The target is a DUF4288 domain-containing protein from Rhodococcus.

Target sequence: MTQHPTRDQPYFGIAIFELGKNDGVGCFYREDCYLIWAGDPAEAQSKFERKAGEQEYPLGAIDDQSYVKLAHLVDLAPVSDAVHTGTADLYSRHFSNIAAYRTFETLLGGDSIL

Starting antibody Fv, numbered sequentially along each chain: VH: EVQLQQSGPVLVKPGASVKISCKASGYDFTLLSMHWVRQSNGKSLEWIGRISTNYGDTSYKHNFKDKASLTVDKSSSTAYMELHSLTSEDSAVYYCARQPLSYWGQGTTLTVSS VL: QAVVTQESALTTSPGETVTLTCRSSTGAVTTDNSANWVQEKPDHLFTGLIAGASNQQPGVPARFSGSLIGDKAALTITGAQTEDEAIYFCALYIDDEDVFGGGTKLTVL

Predicted structure:
Amino acid sequence: MTQHPTRDQPYFGIAIFELGKNDGVGCFYREDCYLIWAGDPAEAQSKFERKAGEQEYPLGAIDDQSYVKLAHLVDLAPVSDAVHTGTADLYSRHFSNIAAYRTFETLLGGDSIL
Amino acid sequence: EVQLQQSGPVLVKPGASVKISCKASGYDFTLLSMHWVRQSNGKSLEWIGRISTNYGDTSYKHNFKDKASLTVDKSSSTAYMELHSLTSEDSAVYYCARQPLSYWGQGTTLTVSS
Amino acid sequence: QAVVTQESALTTSPGETVTLTCRSSTGAVTTDNSANWVQEKPDHLFTGLIAGASNQQPGVPARFSGSLIGDKAALTITGAQTEDEAIYFCALYIDDEDVFGGGTKLTVL
């Protein structure tokens, strides 16, 4: 088990990937969330970019029909709560249009955007 | 397809500064950091540093902190490395490489000769 | 001042399986070290093969695979081919720096 340095702090990162197929019929998007331990924001950014960049798979790497491509590095923010055991608040962001969110979010009954 | 095109070979006298360019294409330049590496006499590789192409944050190997300055121009998808106070010991081939070191430029030969 | 150590040279034959290793002076190589394997062919042609210890990179033949074995990163070539004759560098992320090994010259006879 690898310990992180005593002055490392947790950061929460969000990345978006495009998941596609060779047949050209639509693609999916995957939102990944990462917990990243680093001593300062620049180190956190470096680790975030490494993790996200390592997730790419060219056409044929997973199977003959699929690829995974990094589309966006959405956010990287420090985690304010202690991350030990139990419950911690990892990430918050604000938006103003709840109807748009419901339309987008399939877990709330939303449809595909297209 | 991802391509990194570097500027041409450079011949300068000791004490000069030079600026090497690395133009990226085939991906969103702002998503992934650019690394700079040198190879002396066709042997070992030395990591010089990296730059976040979105934010401009840099990290340098400590022996290069006074030697190299990394910058980017987002509008032209180009990364730059300026090398300062050159000596004959800085003669090498210099490469840009995109995180996670999967794609490399063709190299820029720097010759420092009196 | 981390040192990354690789075999200086290895010889194999076409069709054989060969494993190159990469060791850190600072301790066991883990996924936090984001091991990268890079191939250098004649005239300074560099190509990334493996990232994050095991993630095969775009355009890389299936015979190349990466893993962590014991305390080291490893690059395995299953069924080596004559065009695999090259120098192979390992790079490890250590203390916010990338540290390259000295490279392994692979000869395929």

Every structure and outcome here is a computed prediction, not a measurement.

## Light-chain 30 and 93

The first variant is light-chain Thr30Ile/Tyr93Asn. Thr30 makes no steady contact, while Tyr93 rests against target Lys47 and Arg50. With these swaps, the predicted association seems to hold.

Ile30 stays clear, and Asn93 only grazes target Arg50. Light-chain Asp32 gains a salt bridge to target Lys47 and light-chain Ser34 meets target Arg50, perhaps compensating for the lost ring.

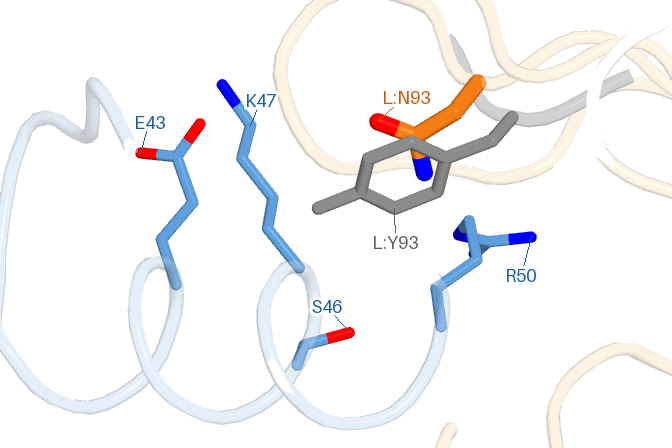
Light-chain Tyr93Asn (old side chain gray, new orange) beside target Glu43, Ser46, Lys47 and Arg50 (blue). Here and below, any dashes link polar atoms that lie close in one sampled model; some don't hold up in repeat predictions, and the text doesn't count them.

## Heavy-chain 32 and 55

In heavy-chain Leu32Tyr/Tyr55Leu, the outgoing leucine touches target Gly53 and Leu70, and the outgoing tyrosine target Gln45. All told, this variant is predicted to bind about as well as the running best.

Leu55 still meets Gln45. Tyr32 keeps Leu70 and hydrogen-bonds to target Glu56, but heavy-chain Arg98 loses its salt bridge to that glutamate, possibly an even trade.

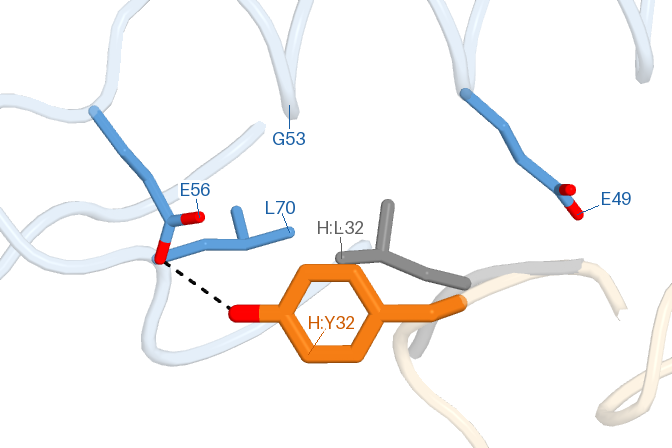
Heavy-chain Leu32Tyr with target Glu49, Gly53, Glu56 and Leu70.

## Light-chain 98

Light-chain Asp98Lys replaces an aspartate that forms a salt bridge with target Arg50. Given this swap, the binder is expected to bind far worse.

No reliable pose emerges. Lysine would face the arginine with a like charge, probably turning attraction into repulsion.

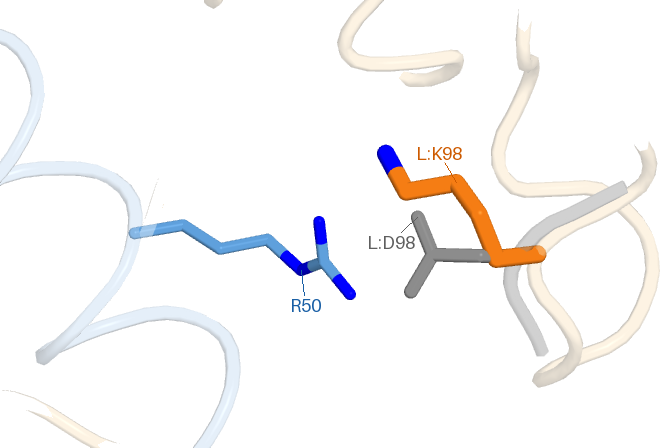
Light-chain Asp98Lys, overlaid on the earlier pose, with target Arg50.

## Light-chain 96 and 98

Light-chain Asp96Ser/Asp98Ala removes that same aspartate and another that brushes target Glu43 and Ser46. Modelled with the target, the variant is seemingly a much weaker binder.

Again its placement is uncertain. No positive charge is added, so losing the salt bridge may be damaging enough, although Ser96 could share the blame.

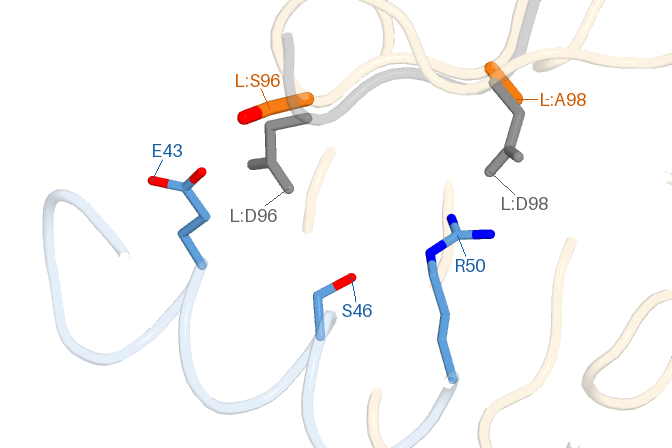
Light-chain Asp96Ser/Asp98Ala, overlaid on the earlier pose, with target Glu43, Ser46 and Arg50.

## Heavy-chain 57

Heavy-chain Asp57Tyr changes a residue with no lasting target contact. I'd call it a winner for predicted binding, and it becomes the running best.

The ring settles against Ala42 and Gln45 on the target's helix. Covering this unused surface apparently outweighs light-chain Asp96 now lying near the like-charged target Glu43.

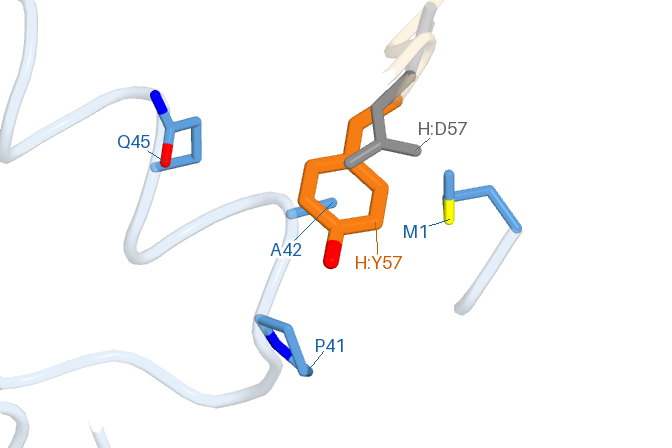
Heavy-chain Asp57Tyr with target Met1, Pro41, Ala42 and Gln45.

## Light-chain 52

Light-chain Gly52Arg adds a long side chain where glycine skims target Glu54. In predicted binding, this makes the binder inferior to the running best.

The arginine forms a salt bridge with Glu54 but also approaches target Lys51. That repulsion may cancel the benefit, so check a new charge against all its neighbors.

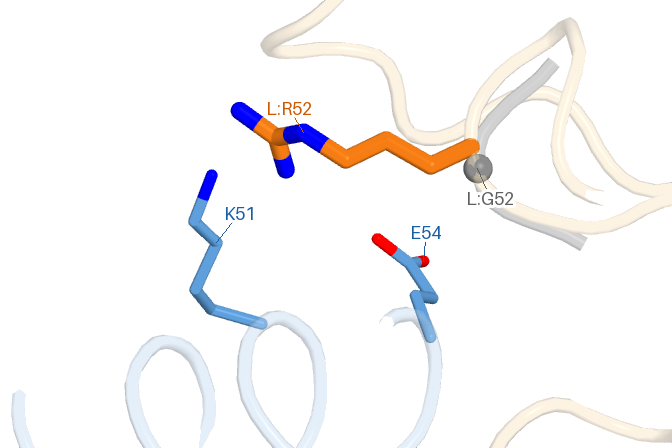
Light-chain Gly52Arg with target Lys51 and Glu54.

## Heavy-chain 52 and 58

In heavy-chain Ser52Arg/Thr58Tyr, the serine lightly touches target Gln45 and Glu49, and the threonine has no steady partner. The modelled association seems to deteriorate.

Tyr58 finds no partner either. Arg52 lies against Gln45 and pairs with Glu49, but heavy-chain Tyr55 and Tyr57 lose Gln45, and heavy-chain Leu32 loses Glu49. The arginine's bulk plausibly displaces useful packing.

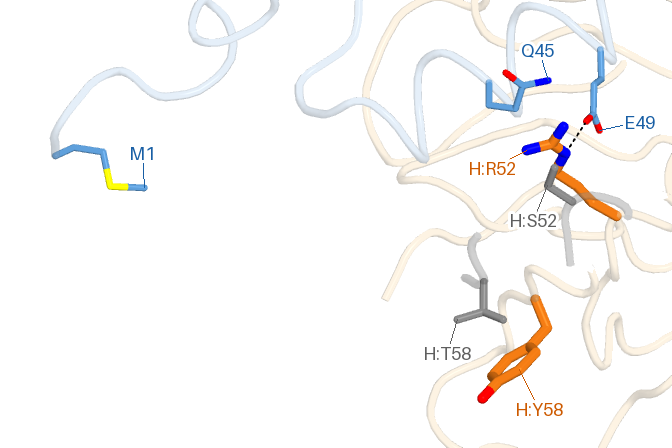
Heavy-chain Ser52Arg/Thr58Tyr with target Met1, Gln45 and Glu49.

## Light-chain 56

Light-chain Gln56Asn shortens a residue that just reaches target Glu56, Pro58 and Ala61. Overall, the variant is predicted to bind much as before.

Asn56 makes no steady contact, suggesting that those glancing touches contribute little.

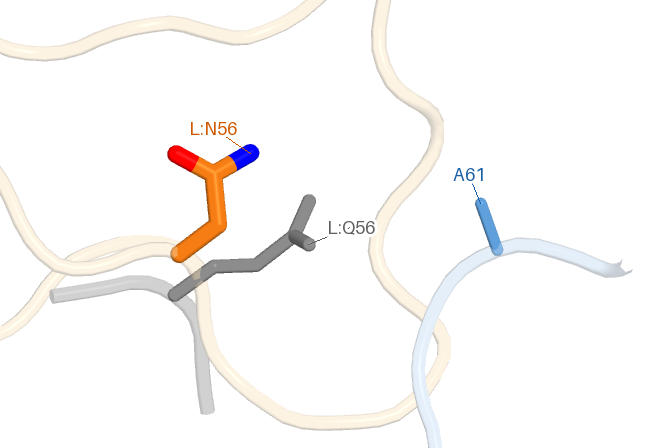
Light-chain Gln56Asn with target Ala61.

## Heavy-chain 50 and light-chain 98

Heavy-chain Arg50His comes with light-chain Asp98Tyr. The binder's arginine hydrogen-bonds to target Ser46 while sitting near the target's own Arg50, the aspartate's salt-bridge partner. So changed, the binder is expected to bind worse.

It adopts a different pose, with His50 against target Leu59 and Tyr98 grazing target Leu59 and Gly60. The lost polar contacts may have anchored the original orientation.

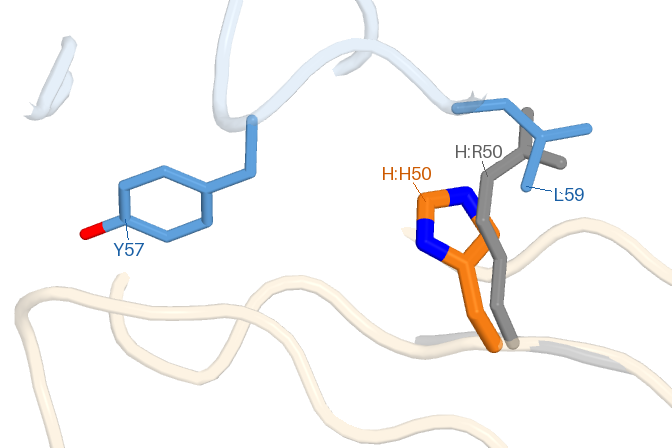
Heavy-chain Arg50His with target Tyr57 and Leu59, the old binder overlaid on the new pose.

## Heavy-chain 55 and 100

Heavy-chain Tyr55Asn/Pro100Leu replaces a ring lying on target Gln45 and a proline touching target Gly53. In the modelled complex, this is seemingly a stronger binder, and both swaps carry forward.

Asn55 scarcely reaches Gln45, but Leu100 spans target Arg50, Gly53 and Glu54. Glycine leaves room on a helix, and leucine may fill it while covering the neighbors' carbon stems. Heavy-chain Arg50 and Gln99 also gain hydrogen bonds to the target backbone, while heavy-chain Arg98 loses its salt bridge. Neither swap can take sole credit.

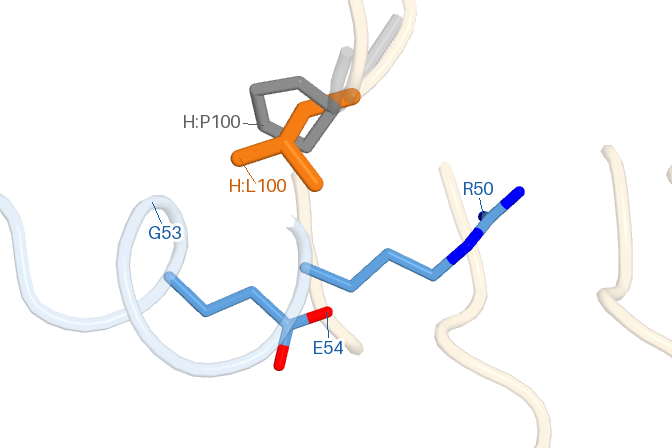
Heavy-chain Pro100Leu with target Arg50, Gly53 and Glu54.

## Heavy-chain 100 and 101

Heavy-chain Leu100Pro/Leu101Gly changes the leucine on target Arg50, Gly53 and Glu54, and a neighbor with no steady contact. I'd call the pair a loser for predicted binding.

Neither new residue holds the target, and heavy-chain Gln99 loses its hydrogen bonds to target Ser46. This supports a role for Leu100, though glycine may also loosen the loop.

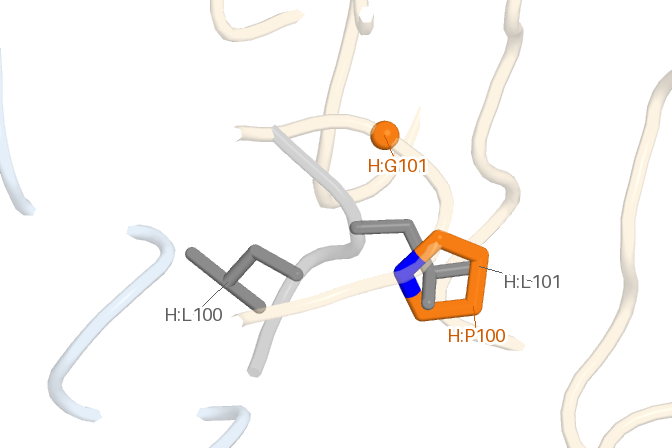
Heavy-chain Leu100Pro/Leu101Gly, the old binder overlaid on the new pose, with no target residue close enough to draw.

## Heavy-chain 50 and 100

Heavy-chain Arg50Asn/Leu100Gln replaces that same leucine and the arginine now hydrogen-bonded to target Ser46 and the backbone of target Ala42. Predicted binding falls far below the running best.

Asn50 hardly reaches Ser46. Gln100 hydrogen-bonds to the backbone of target Gly53 but gives up target Arg50 and Glu54, and heavy-chain Ser33 loses a hydrogen bond to target Glu49. The new polar contacts apparently cannot repay these losses.

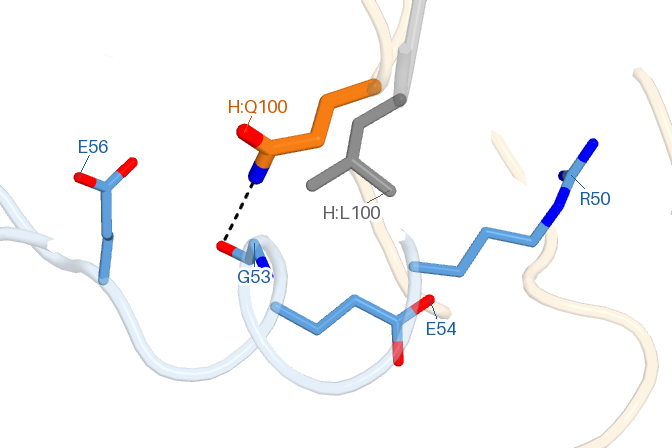
Heavy-chain Leu100Gln with target Arg50, Gly53, Glu54 and Glu56.

## Heavy-chain 55

Heavy-chain Asn55Phe puts a ring where asparagine brushes target Gln45. With it, the computed association seems to weaken.

Phe55 and heavy-chain Tyr57 both press against Gln45, but heavy-chain Arg50 and Gln99 lose hydrogen bonds to target Ala42 and Ser46, respectively. Extra packing here may shift the binder away from better contacts.

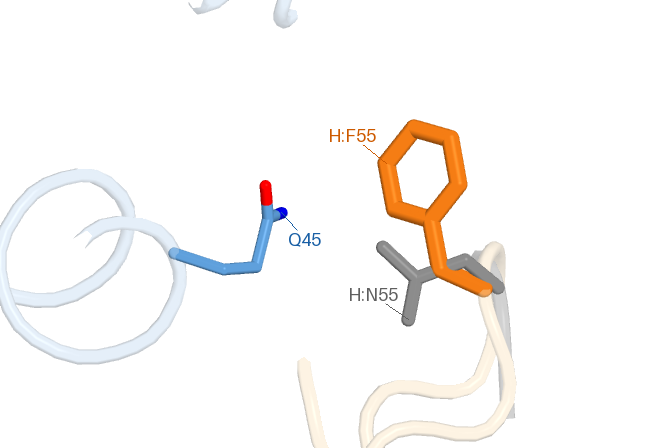
Heavy-chain Asn55Phe with target Gln45.

## Heavy-chain 31 and 52

Heavy-chain Leu31Val/Ser52Gly trims a leucine lying on target Leu70, His72 and Leu73, and a serine skimming target Gln45 and Glu49. All told, the variant is predicted to bind more weakly.

Val31 keeps both leucines but loses His72, and Gly52 has no steady contact. Either truncation could leave the interface less well filled.

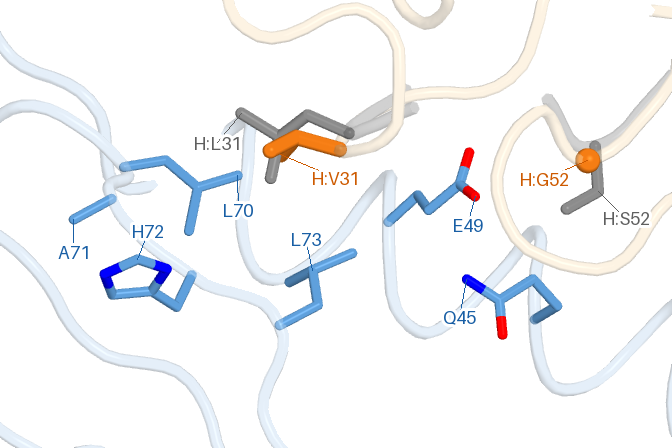
Heavy-chain Leu31Val/Ser52Gly with target Gln45, Glu49 and Leu70 through Leu73.

## Heavy-chain 31 and 98

Heavy-chain Leu31Ile/Arg98Ser reshapes the same leucine and removes an arginine that now only grazes target Glu56. With both, the binder is expected to bind better, making this the running best.

Ile31 covers target Leu70, Ala71 and Leu73, while Ser98 stays clear. Heavy-chain Ser52 hydrogen-bonds to target Glu49, and heavy-chain Leu32 and Tyr57 regain target Leu70 and Gln45, respectively. Heavy-chain Arg50 loses its hydrogen bond to target Ser46 but moves away from target Arg50. Isoleucine may fit this hydrophobic strand better, or removing the arginine may let the loops settle.

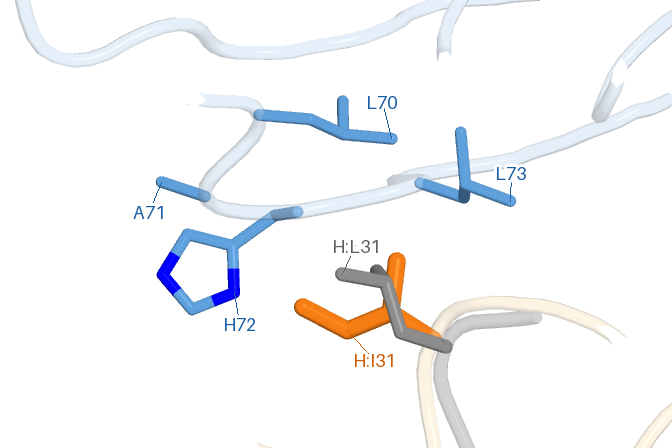
Heavy-chain Leu31Ile with target Leu70, Ala71, His72 and Leu73.

## Light-chain 93 and 96

In light-chain Tyr93Arg/Asp96Asn, the tyrosine lies across target Lys47 and Arg50, and the aspartate against target Glu43. The modelled variant is seemingly a far weaker binder.

Asn96 keeps Glu43. Arg93 hydrogen-bonds to target Ser46 but brings positive charge close to target Arg50. Since neutral asparagine was tolerated at 93 in an earlier pair, repulsion is a likelier cause than losing the ring.

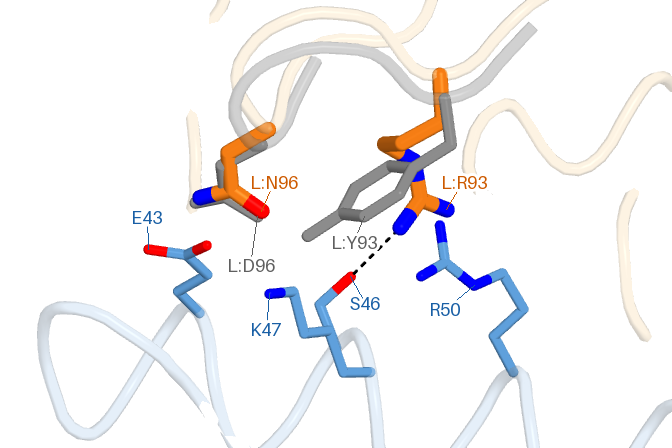
Light-chain Tyr93Arg/Asp96Asn with target Glu43, Ser46, Lys47 and Arg50.

## Heavy-chain 31 and 100

Heavy-chain Ile31Met/Leu100Gln alters the residues covering target Leu70, Ala71 and Leu73, and target Arg50, Gly53 and Glu54. I'd call this a loss for predicted binding.

Met31 keeps the same partners, whereas Gln100 again holds only Gly53, hydrogen-bonding to its backbone. Reduced packing at 100 seems the likelier cause, though methionine is not tested alone.

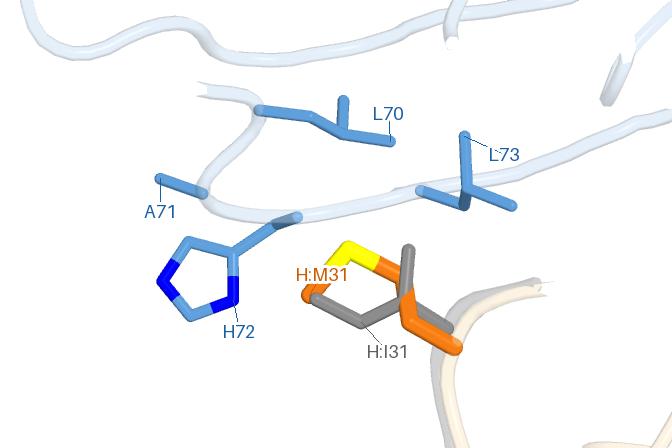
Heavy-chain Ile31Met with target Leu70, Ala71, His72 and Leu73.

## Heavy-chain 55 and 59

In heavy-chain Asn55Asp/Ser59Tyr, the asparagine now hydrogen-bonds to target Gln45, and the serine skims target Ala42. For predicted binding, the pair leaves the binder far inferior to the running best.

Asp55 loses its contact, and Tyr59 still only skims Ala42. Heavy-chain Ser52 loses target Glu49, heavy-chain Tyr57 loses target Pro41, and like charges draw together elsewhere. An acid near this acidic helix, or the added bulk, may unseat the loop.

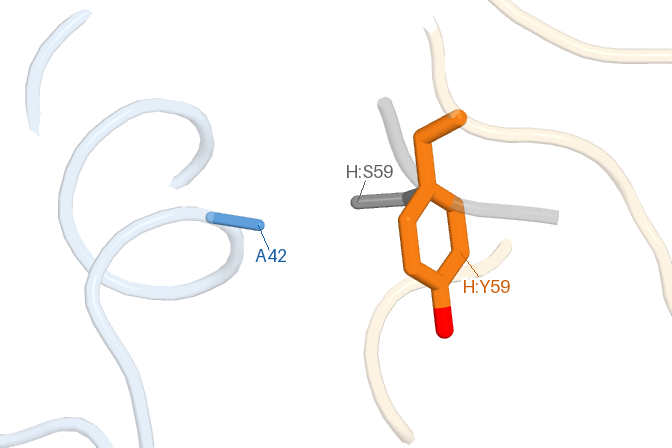
Heavy-chain Ser59Tyr with target Ala42.

## What the predictions favor

The best design carries heavy-chain Leu31Ile/Tyr55Asn/Asp57Tyr/Arg98Ser/Pro100Leu with the light chain unchanged. It is predicted to bind far better than the start, with moderate confidence in the interface.

Final sequence: VH: EVQLQQSGPVLVKPGASVKISCKASGYDFTILSMHWVRQSNGKSLEWIGRISTNNGYTSYKHNFKDKASLTVDKSSSTAYMELHSLTSEDSAVYYCASQLLSYWGQGTTLTVSS VL: QAVVTQESALTTSPGETVTLTCRSSTGAVTTDNSANWVQEKPDHLFTGLIAGASNQQPGVPARFSGSLIGDKAALTITGAQTEDEAIYFCALYIDDEDVFGGGTKLTVL

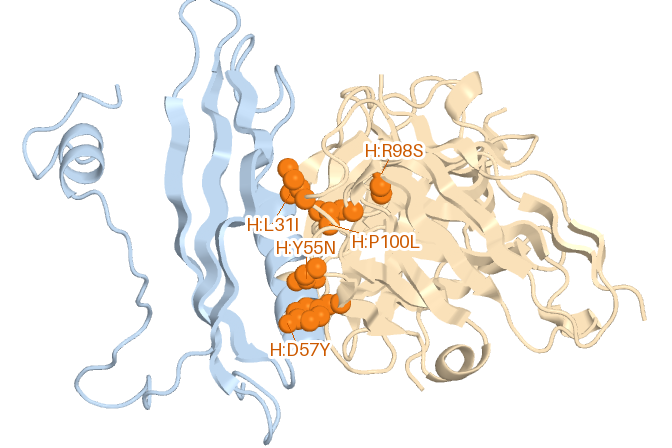
The final complex, with the target pale blue, the binder pale orange and changed side chains as orange spheres.

The predictions favor nonpolar packing from the heavy chain: isoleucine at 31 on the target's Leu70 to Leu73 strand, tyrosine at 57 on target Pro41, Ala42 and Gln45, and leucine at 100 over target Gly53. Of these, only the tyrosine's benefit is isolated.

Around them, heavy-chain Ser33 and Ser52 offer small hydrogen-bonding groups to target Glu49, Asn55 a neutral amide to target Gln45, and Arg50 a long reach to target Ala42. On the light chain, keep an acid at 98 for target Arg50, since every variant lacking it fares worse, and a neutral residue at 93.

Avoid positive charge facing the target's Lys47, Arg50 and Lys51, bulk at heavy-chain 52, phenylalanine and perhaps aspartate at heavy-chain 55, and glutamine at heavy-chain 100. In these models, a new salt bridge or hydrogen bond is no bargain when it costs existing packing.